Walking a Nanobody Across a Charged Helical Surface

The target is a rubrerythrin diiron-binding domain-containing protein from Clostridium, and the binder is a nanobody, a single antibody domain that reaches its target mainly through three loops, CDR1 to CDR3. The chemical problem is a mixed surface. The target's helices offer small or greasy residues (Ala100, Val104, Ala111, Leu126, Ile130) set among charged ones (Asp97, Lys101, Glu107, Lys108, Lys123, Lys134). A binder has to cover the first group without stranding its own polar atoms or placing like charges together.

Each step tries one or two substitutions on the parent, the best design so far. Every structure here is computed, and every change in binding is a prediction that no experiment has tested. Residues are numbered sequentially along each chain.

Target sequence: MDNLKAEVRKSFRTEMFAFGLYTVLGKQYKNFKPNFGEHLQEAGKQEHMHGRIFKHFYQKQYNIELKEEKVCIAVGKCVGHMLRPMPLNKKLKMISDNEAKVSVEIEKKIAEGGNKDYIKALKRILPDEIAHSKIYSEAFEAK

Starting nanobody: QVQLQESGGGLVQAGGSLRLSCAASGNKFAFYLMGWYRQAPGKEREFVAAIITNGATSYADSVKGRFTISRDNAKNTVYLQMNSLKPEDTAVYYCASNGREYWGQGTQVTVSS

Co-folded model of the target and the binder:
Amino acid sequence: MDNLKAEVRKSFRTEMFAFGLYTVLGKQYKNFKPNFGEHLQEAGKQEHMHGRIFKHFYQKQYNIELKEEKVCIAVGKCVGHMLRPMPLNKKLKMISDNEAKVSVEIEKKIAEGGNKDYIKALKRILPDEIAHSKIYSEAFEAK
Amino acid sequence: QVQLQESGGGLVQAGGSLRLSCAASGNKFAFYLMGWYRQAPGKEREFVAAIITNGATSYADSVKGRFTISRDNAKNTVYLQMNSLKPEDTAVYYCASNGREYWGQGTQVTVSS
């Protein structure tokens, strides 16, 4: 019970951070390839939706308001700006590798079971996280 | 059509090893995230391990350090190396893809004491 509460709050923070990060990267690299900036911003919108799903679950389950959304988004944007000197291939690989780790951990959590509504949320989120893990290979590796 | 075929199960003494294989065919996008699951008699199916195309893995706590999941993307094949087997590892082992969207038929692993 205590582990789930902390886990959901961490997931919420991580998703809002990711939204901020993808938003900035999408703007910085809008001209890298056709539709690339839009693709990153769409991934960011999906992360925002995931964060709202976790926020809704947390507030309903624990009757506690999560107020840190704007701060987490701002931190993600700040990191996106700080990473500007890093080559795009390196930062996309780091991001995609992290999304891959998230994906296999979500699969483990779904398979282990637990709170029904939490598992339902994870099942909704997993396909998007798998798609995000492919962003590097789609941009830099031959099909 | 996605197809998953497990092989490599059998009878082994406690402390022994087995290597399971899962050959996958069909749409390659169905195979980004692959996993092994097991079901012992009278128990619910449980997670064993998962792997995604870039090599990231996760393991159930009960098998960590003893089992290793790996993949050969060129062959569309996922492996489960099972070492230091215990009688409680006895189960039908299933391969699954994309967060359990597609399942194989299962292969029996029996560990005798």

Step 1. The substitutions are Y32H in CDR1 and I52V in CDR2. In the parent, Tyr32 lies against the target's Lys134, while Ile52 covers the target's Ala100 and Val104. The pair is expected to hurt badly, so the parent stays. Yet His32 keeps Lys134 and adds a hydrogen bond to the target's Ser133, and Val52 keeps both of its contacts. The contacts do not explain the loss, nor do they show which substitution is responsible.

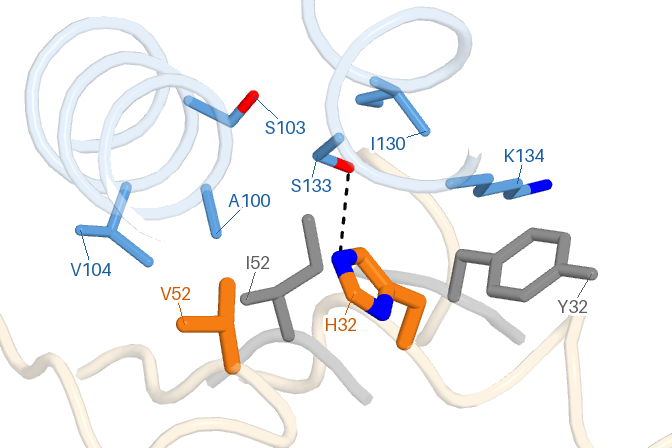
Close-up of Y32H and I52V, with the old side chains in gray, the new ones in orange and the target's Ala100, Ser103, Val104, Ile130, Ser133 and Lys134 in blue. The close-ups each come from a single predicted structure, whose polar contacts are dashed; the text goes by what most predictions agree on, which may be fewer bonds.

Step 2. Y32R is combined with R100Y in CDR3. Tyr32 again starts against the target's Lys134. Arg100 forms a salt bridge with the target's Glu107 and touches Ile110, though it also sits near the like-charged Lys123. Together these substitutions are expected to hurt badly, and the parent is unchanged. The model no longer settles on a reliable placement, so there are no new contacts to read. A likely reason is charge: Arg32 would approach a lysine, and Tyr100 cannot replace the salt bridge. The two effects cannot be separated.

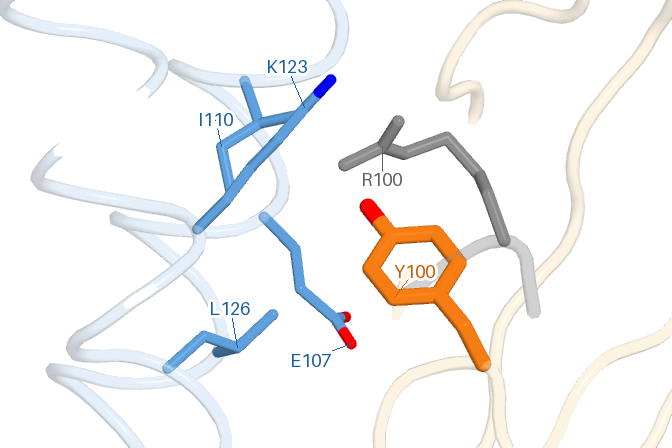
Close-up of R100Y, with the target's Glu107, Ile110, Lys123 and Leu126.

Step 3. F29A trims a large aromatic residue in CDR1 to a methyl group. Phe29 has no lasting contact with the target. The substitution is expected to help, and the design carrying Ala29 becomes the parent. Ala29 does not touch the target either, but the neighboring Tyr32 now also reaches the target's Ile130. Perhaps the smaller side chain lets the loop settle differently, though one added contact is thin evidence.

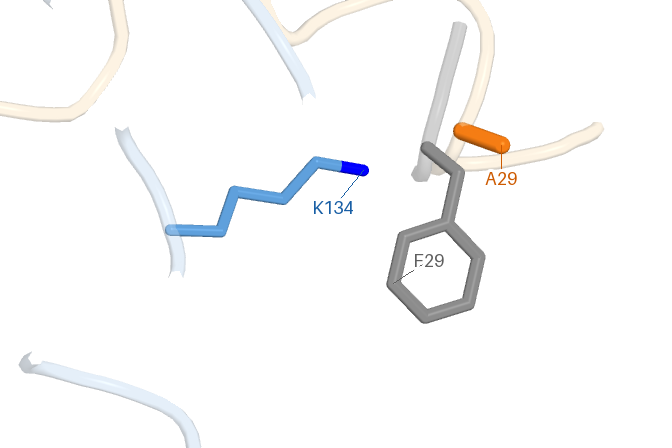
Close-up of F29A, with the target's Lys134.

Step 4. A56V enlarges a small CDR2 residue that rests on the target's Ala100 and Lys101. This is expected to hurt badly, and the parent keeps Ala56. Val56 holds the same two contacts, but its neighbors shift. Ile52 loses Val104. Ser58 gives up its hydrogen bond to the backbone of Val104 and its contact with Lys108, and bonds to Glu105 instead. The damage seems to lie in these neighbors, although the contacts do not show why valine would disturb them.

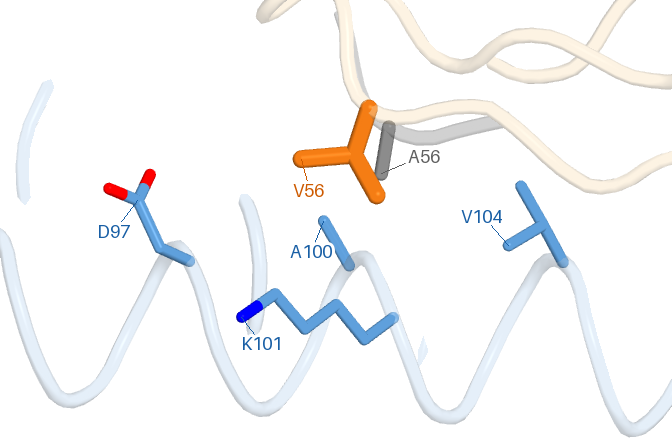
Close-up of A56V, with the target's Asp97, Ala100, Lys101 and Val104.

Step 5. L33V shortens a CDR1 side chain that covers the target's Val104, Glu107, Leu126 and Ile130. It is expected to hurt badly, and Leu33 stays in the parent. The whole binder shifts. Val33 touches only Ala100, Tyr32 moves from Ile130 and Lys134 to Ser96 and Asp97, and Ile52 loses Val104. Valine is probably too short to cover the greasy patch that leucine spans.

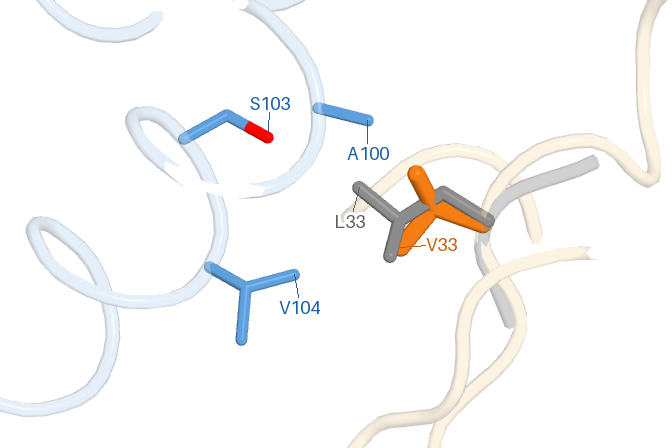
Close-up of L33V, with the old binder laid onto the new pose and the target's Ala100, Ser103 and Val104.

Step 6. G99E gives a side chain to a CDR3 position that had none. Gly99 makes only marginal contact with the target's Glu107. The change is expected to help, and Glu99 joins the parent. It lies along the target's Leu126, Pro127 and Ile130. Leu33 trades Leu126 for Ser103, while Arg100 leaves Ile110 and the vicinity of Lys123 but keeps its salt bridge with Glu107. The likely gain is reach, since the carbon chain of glutamate can cover surface that glycine leaves bare.

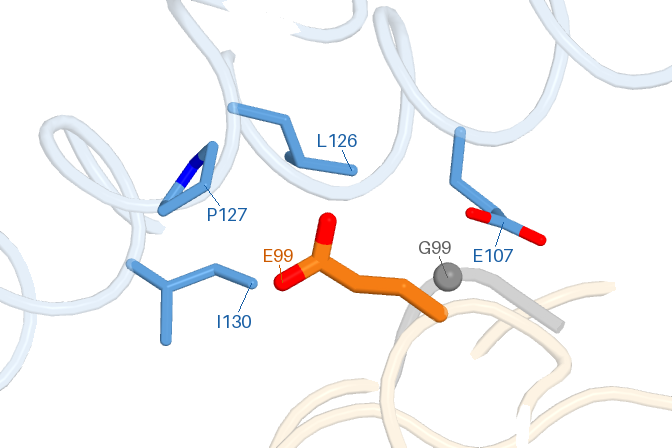
Close-up of G99E, with the target's Glu107, Leu126, Pro127 and Ile130.

Step 7. Y32I and A56I are made together. Tyr32 now touches the target's Ile130 and Lys134, and Ala56 touches Ala100. The pair is expected to help, and both isoleucines enter the parent. Ile32 keeps both of tyrosine's contacts, and Ile56 extends over Asp97, Ala100 and Lys101. Glu99 gives up Leu126 and Ile130, keeping Pro127. Extra greasy surface at position 56 may contribute, but nothing here divides the credit between the two.

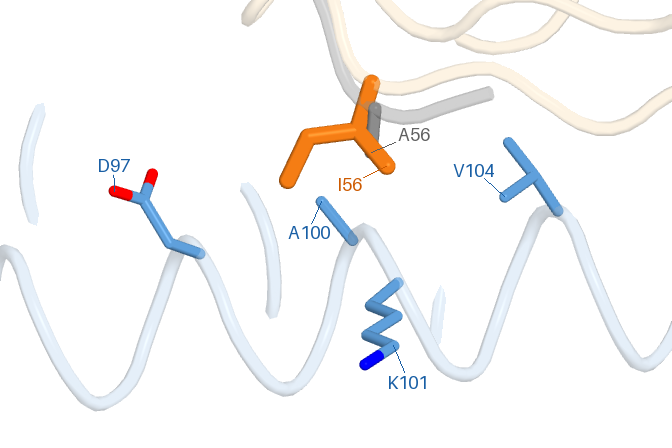
Close-up of A56I, with the target's Asp97, Ala100, Lys101 and Val104.

Step 8. I52V removes one carbon from the CDR2 residue that covers the target's Ala100 and Val104. It is expected to make almost no difference, so the parent stands. Val52 keeps Ala100 but loses Val104, which the binder's Ala50 picks up. Ser58 moves its hydrogen bond from the backbone of Val104 to Glu105, and Glu99 touches Leu126 again. The small losses and gains appear to balance.

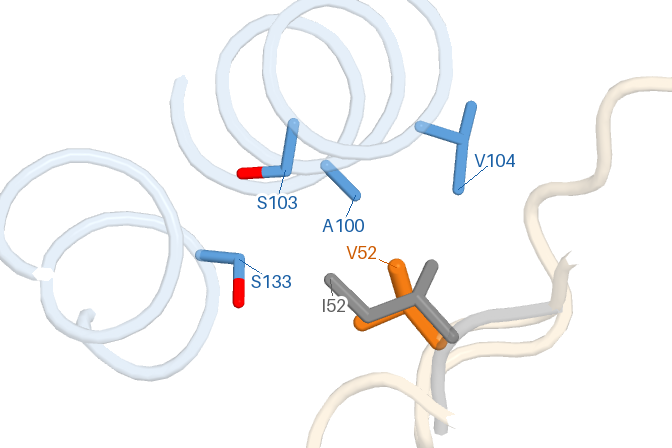
Close-up of I52V, with the target's Ala100, Ser103, Val104 and Ser133.

Step 9. K28S is added to I52V. Lys28, in CDR1, has no lasting contact with the target, and Ile52 again covers Ala100 and Val104. Binding is predicted to stay about level, and the parent is kept. Ser28 touches nothing, while around Val52 the same exchange appears: Ala50 takes up Val104, and Ser58 turns to Glu105. Losing the positive charge at position 28 probably matters little because it meets no partner on the target.

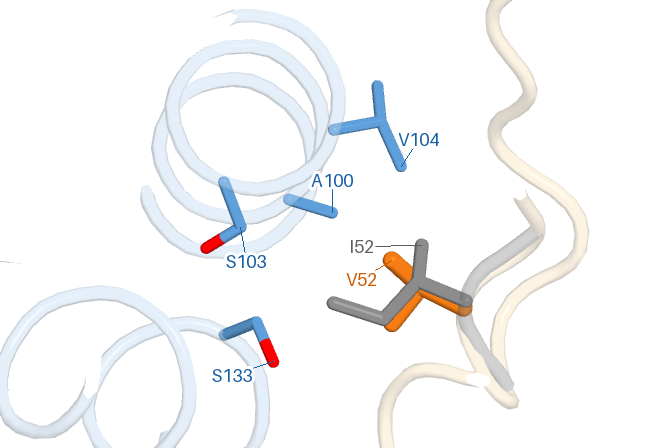
Close-up of I52V from the K28S and I52V pair, with the target's Ala100, Ser103, Val104 and Ser133.

Step 10. T57W places the largest natural side chain at a CDR2 position where Thr57 only grazes the target's Val104. The substitution is expected to hurt, clearly though not drastically, and the parent keeps threonine. Trp57 still only grazes Val104, and now Lys101 as well, while Glu99 regains Leu126. A big aromatic ring that finds so little to cover is probably a burden.

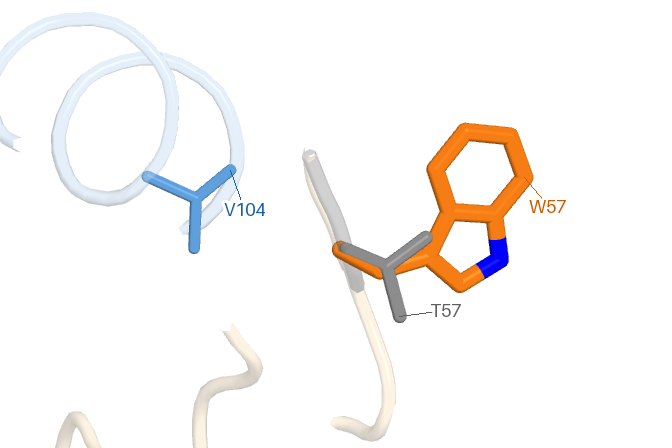
Close-up of T57W, with the target's Val104.

Step 11. S58A removes a CDR2 hydroxyl. Ser58 hydrogen-bonds to the backbone of the target's Val104 and also rests against that residue. The prediction barely moves, and the parent remains. Ala58 keeps the contact with Val104 without the hydrogen bond, and Glu99 reaches Leu126. That bond is probably worth little overall, since hydroxyl groups also bond well to water.

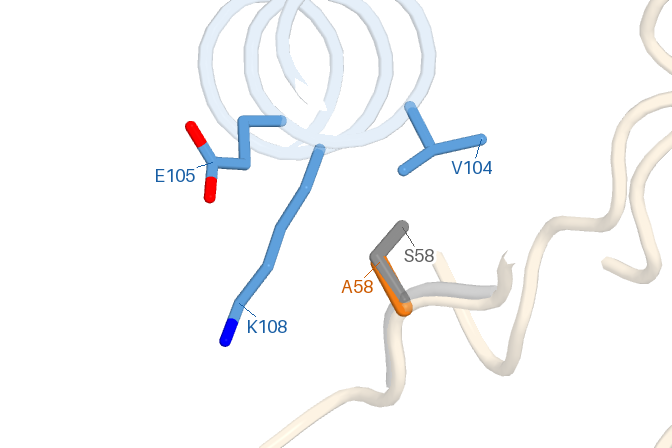
Close-up of S58A, with the target's Val104, Glu105 and Lys108.

Step 12. I51F swaps a branched CDR2 side chain for an aromatic one. Ile51 has only a marginal contact with the target's Val104. The change is expected to hurt badly, and the parent keeps isoleucine. No trustworthy placement on the target emerges, so the new contacts are unknown. The bulkier ring may disturb the loop itself, as so little of this residue's role lies at the target.

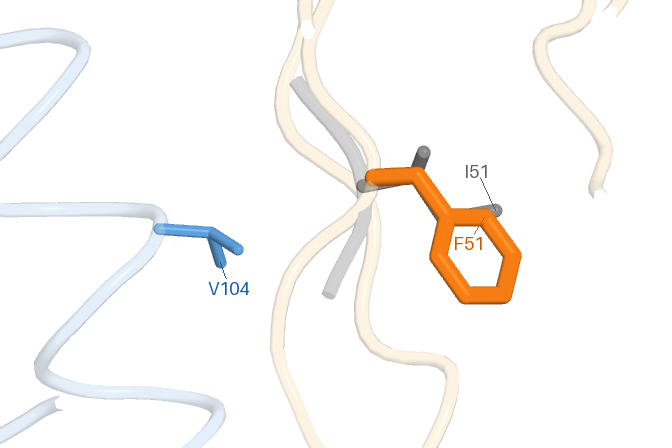
Close-up of I51F, with the variant laid onto the parent's pose and the target's Val104.

Step 13. I52V and S58A are combined. Ile52 covers the target's Ala100 and Val104, and Ser58 bonds to the backbone of Val104 and rests against it. Little change is expected, and the parent is retained. Val52 holds Ala100, Ala58 holds Val104, Ala50 also reaches Val104, and Glu99 touches Leu126. Both trims are small, and the greasy contact with Val104 survives through neighbors.

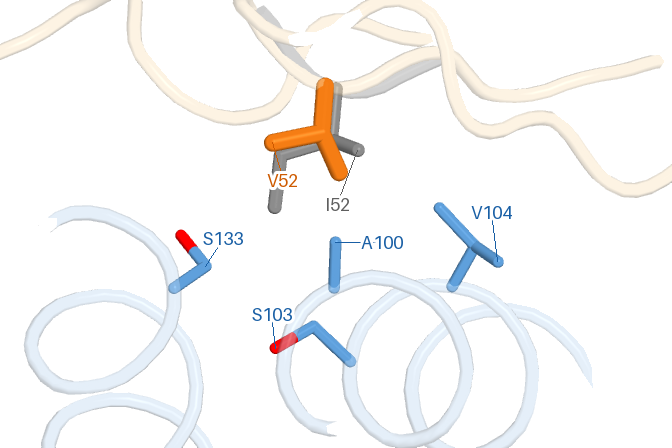
Close-up of I52V from the I52V and S58A pair, with the target's Ala100, Ser103, Val104 and Ser133.

Step 14. E101K reverses a charge in CDR3, at a residue with no lasting contact with the target. The expected effect is close to nil, and the parent does not change. Lys101 of the binder touches nothing on the target either, though Glu99 regains Leu126. Charge probably counts for little here because no target residue is near enough to feel it strongly.

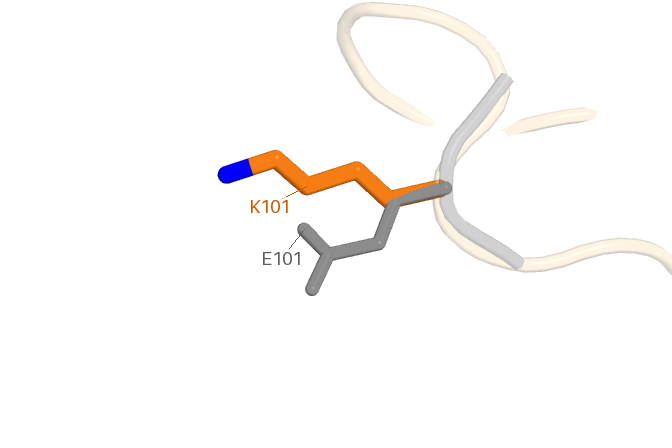
Close-up of E101K, where no target residue is close enough to be drawn.

Step 15. L33K puts a charged side chain where Leu33 touches the target's Ser103, Val104, Glu107 and Ile130. It is expected to hurt badly, and leucine stays in the parent. The predicted placement is lost, leaving no contacts to compare. Burying a lysine's charge against greasy residues is costly, and the nearby Glu107 evidently does not make up for it in the prediction.

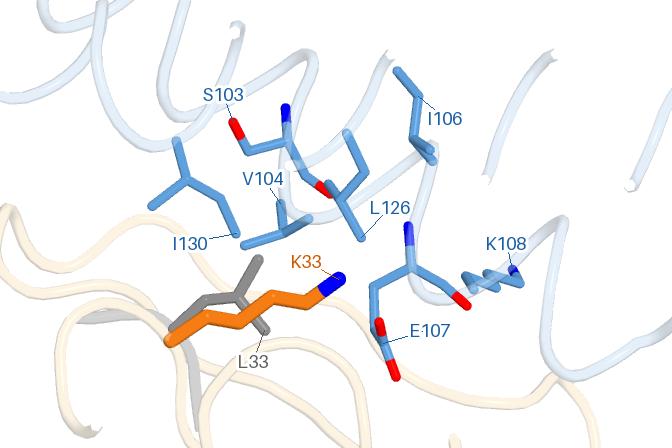
Close-up of L33K, with the variant laid onto the parent's pose and the target's Ser103, Val104, Ile106, Glu107, Lys108, Leu126 and Ile130.

Step 16. I56L is paired with Y59R, both in CDR2. Ile56 covers the target's Asp97, Ala100 and Lys101, while Tyr59 hydrogen-bonds to Lys108 through its own backbone. The pair is expected to hurt badly, and the parent is kept. Leu56 loses Asp97, Arg59 retains the backbone bond, and Glu99 regains Leu126 and Ile130. Arg59 may suffer from placing positive charge near Lys108, but the share of each substitution is unknown.

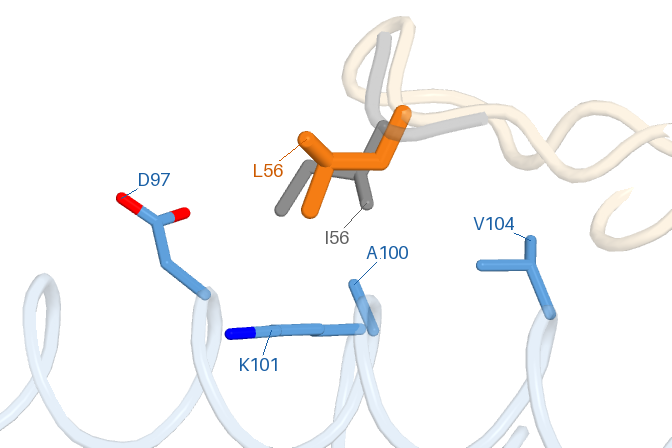
Close-up of I56L, with the target's Asp97, Ala100, Lys101 and Val104.

The best design is therefore the parent from step 7, which carries F29A, Y32I, A56I and G99E. It is predicted to bind far better than the starting nanobody.

Best design: QVQLQESGGGLVQAGGSLRLSCAASGNKAAFILMGWYRQAPGKEREFVAAIITNGITSYADSVKGRFTISRDNAKNTVYLQMNSLKPEDTAVYYCASNEREYWGQGTQVTVSS

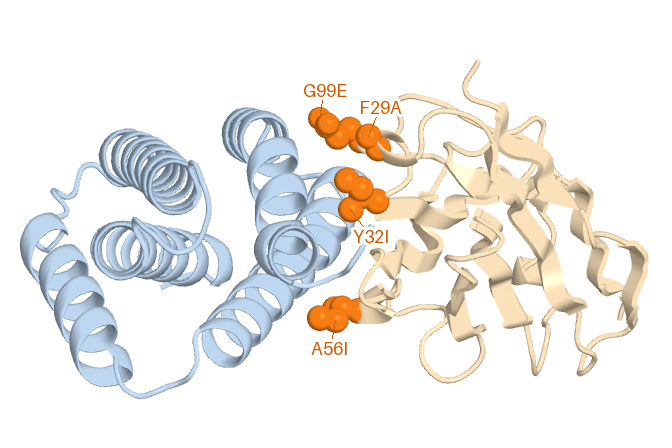
The whole final complex, with the target in pale blue, the binder in pale orange and the side chains that differ from the start shown as orange spheres.

What does this target want from a binder? The predictions favor a greasy center with charges matched around it. Position 33 is the clearest case: leucine suits the patch around Val104 and Ile130, while valine is too short and lysine too polar. Position 52 needs a greasy side chain over Ala100, and isoleucine and valine serve about equally in the later parent. At position 56, isoleucine is favored alongside Ile32, whereas valine hurt in an earlier parent, so bulk alone is no guide. Position 32 accepts isoleucine in that same pairing; histidine and arginine appeared only in pairs that failed.

In CDR3, glutamate at 99 adds useful cover near Pro127, and Arg100 pairs with Glu107, though its replacement was never tried alone. Asp61 forms a salt bridge with Lys108, and Asn54 bonds to Asp97; both look sensible but were not tested. Lys64 sits near the like-charged Lys108, an open question.

The predictions advise against large aromatics at 51 and 57, and suggest caution about adding positive charge near the target's lysines. The hydroxyl at 58 and the charge at 101 appear dispensable. Trimming Phe29 shows that a residue without target contact can still matter.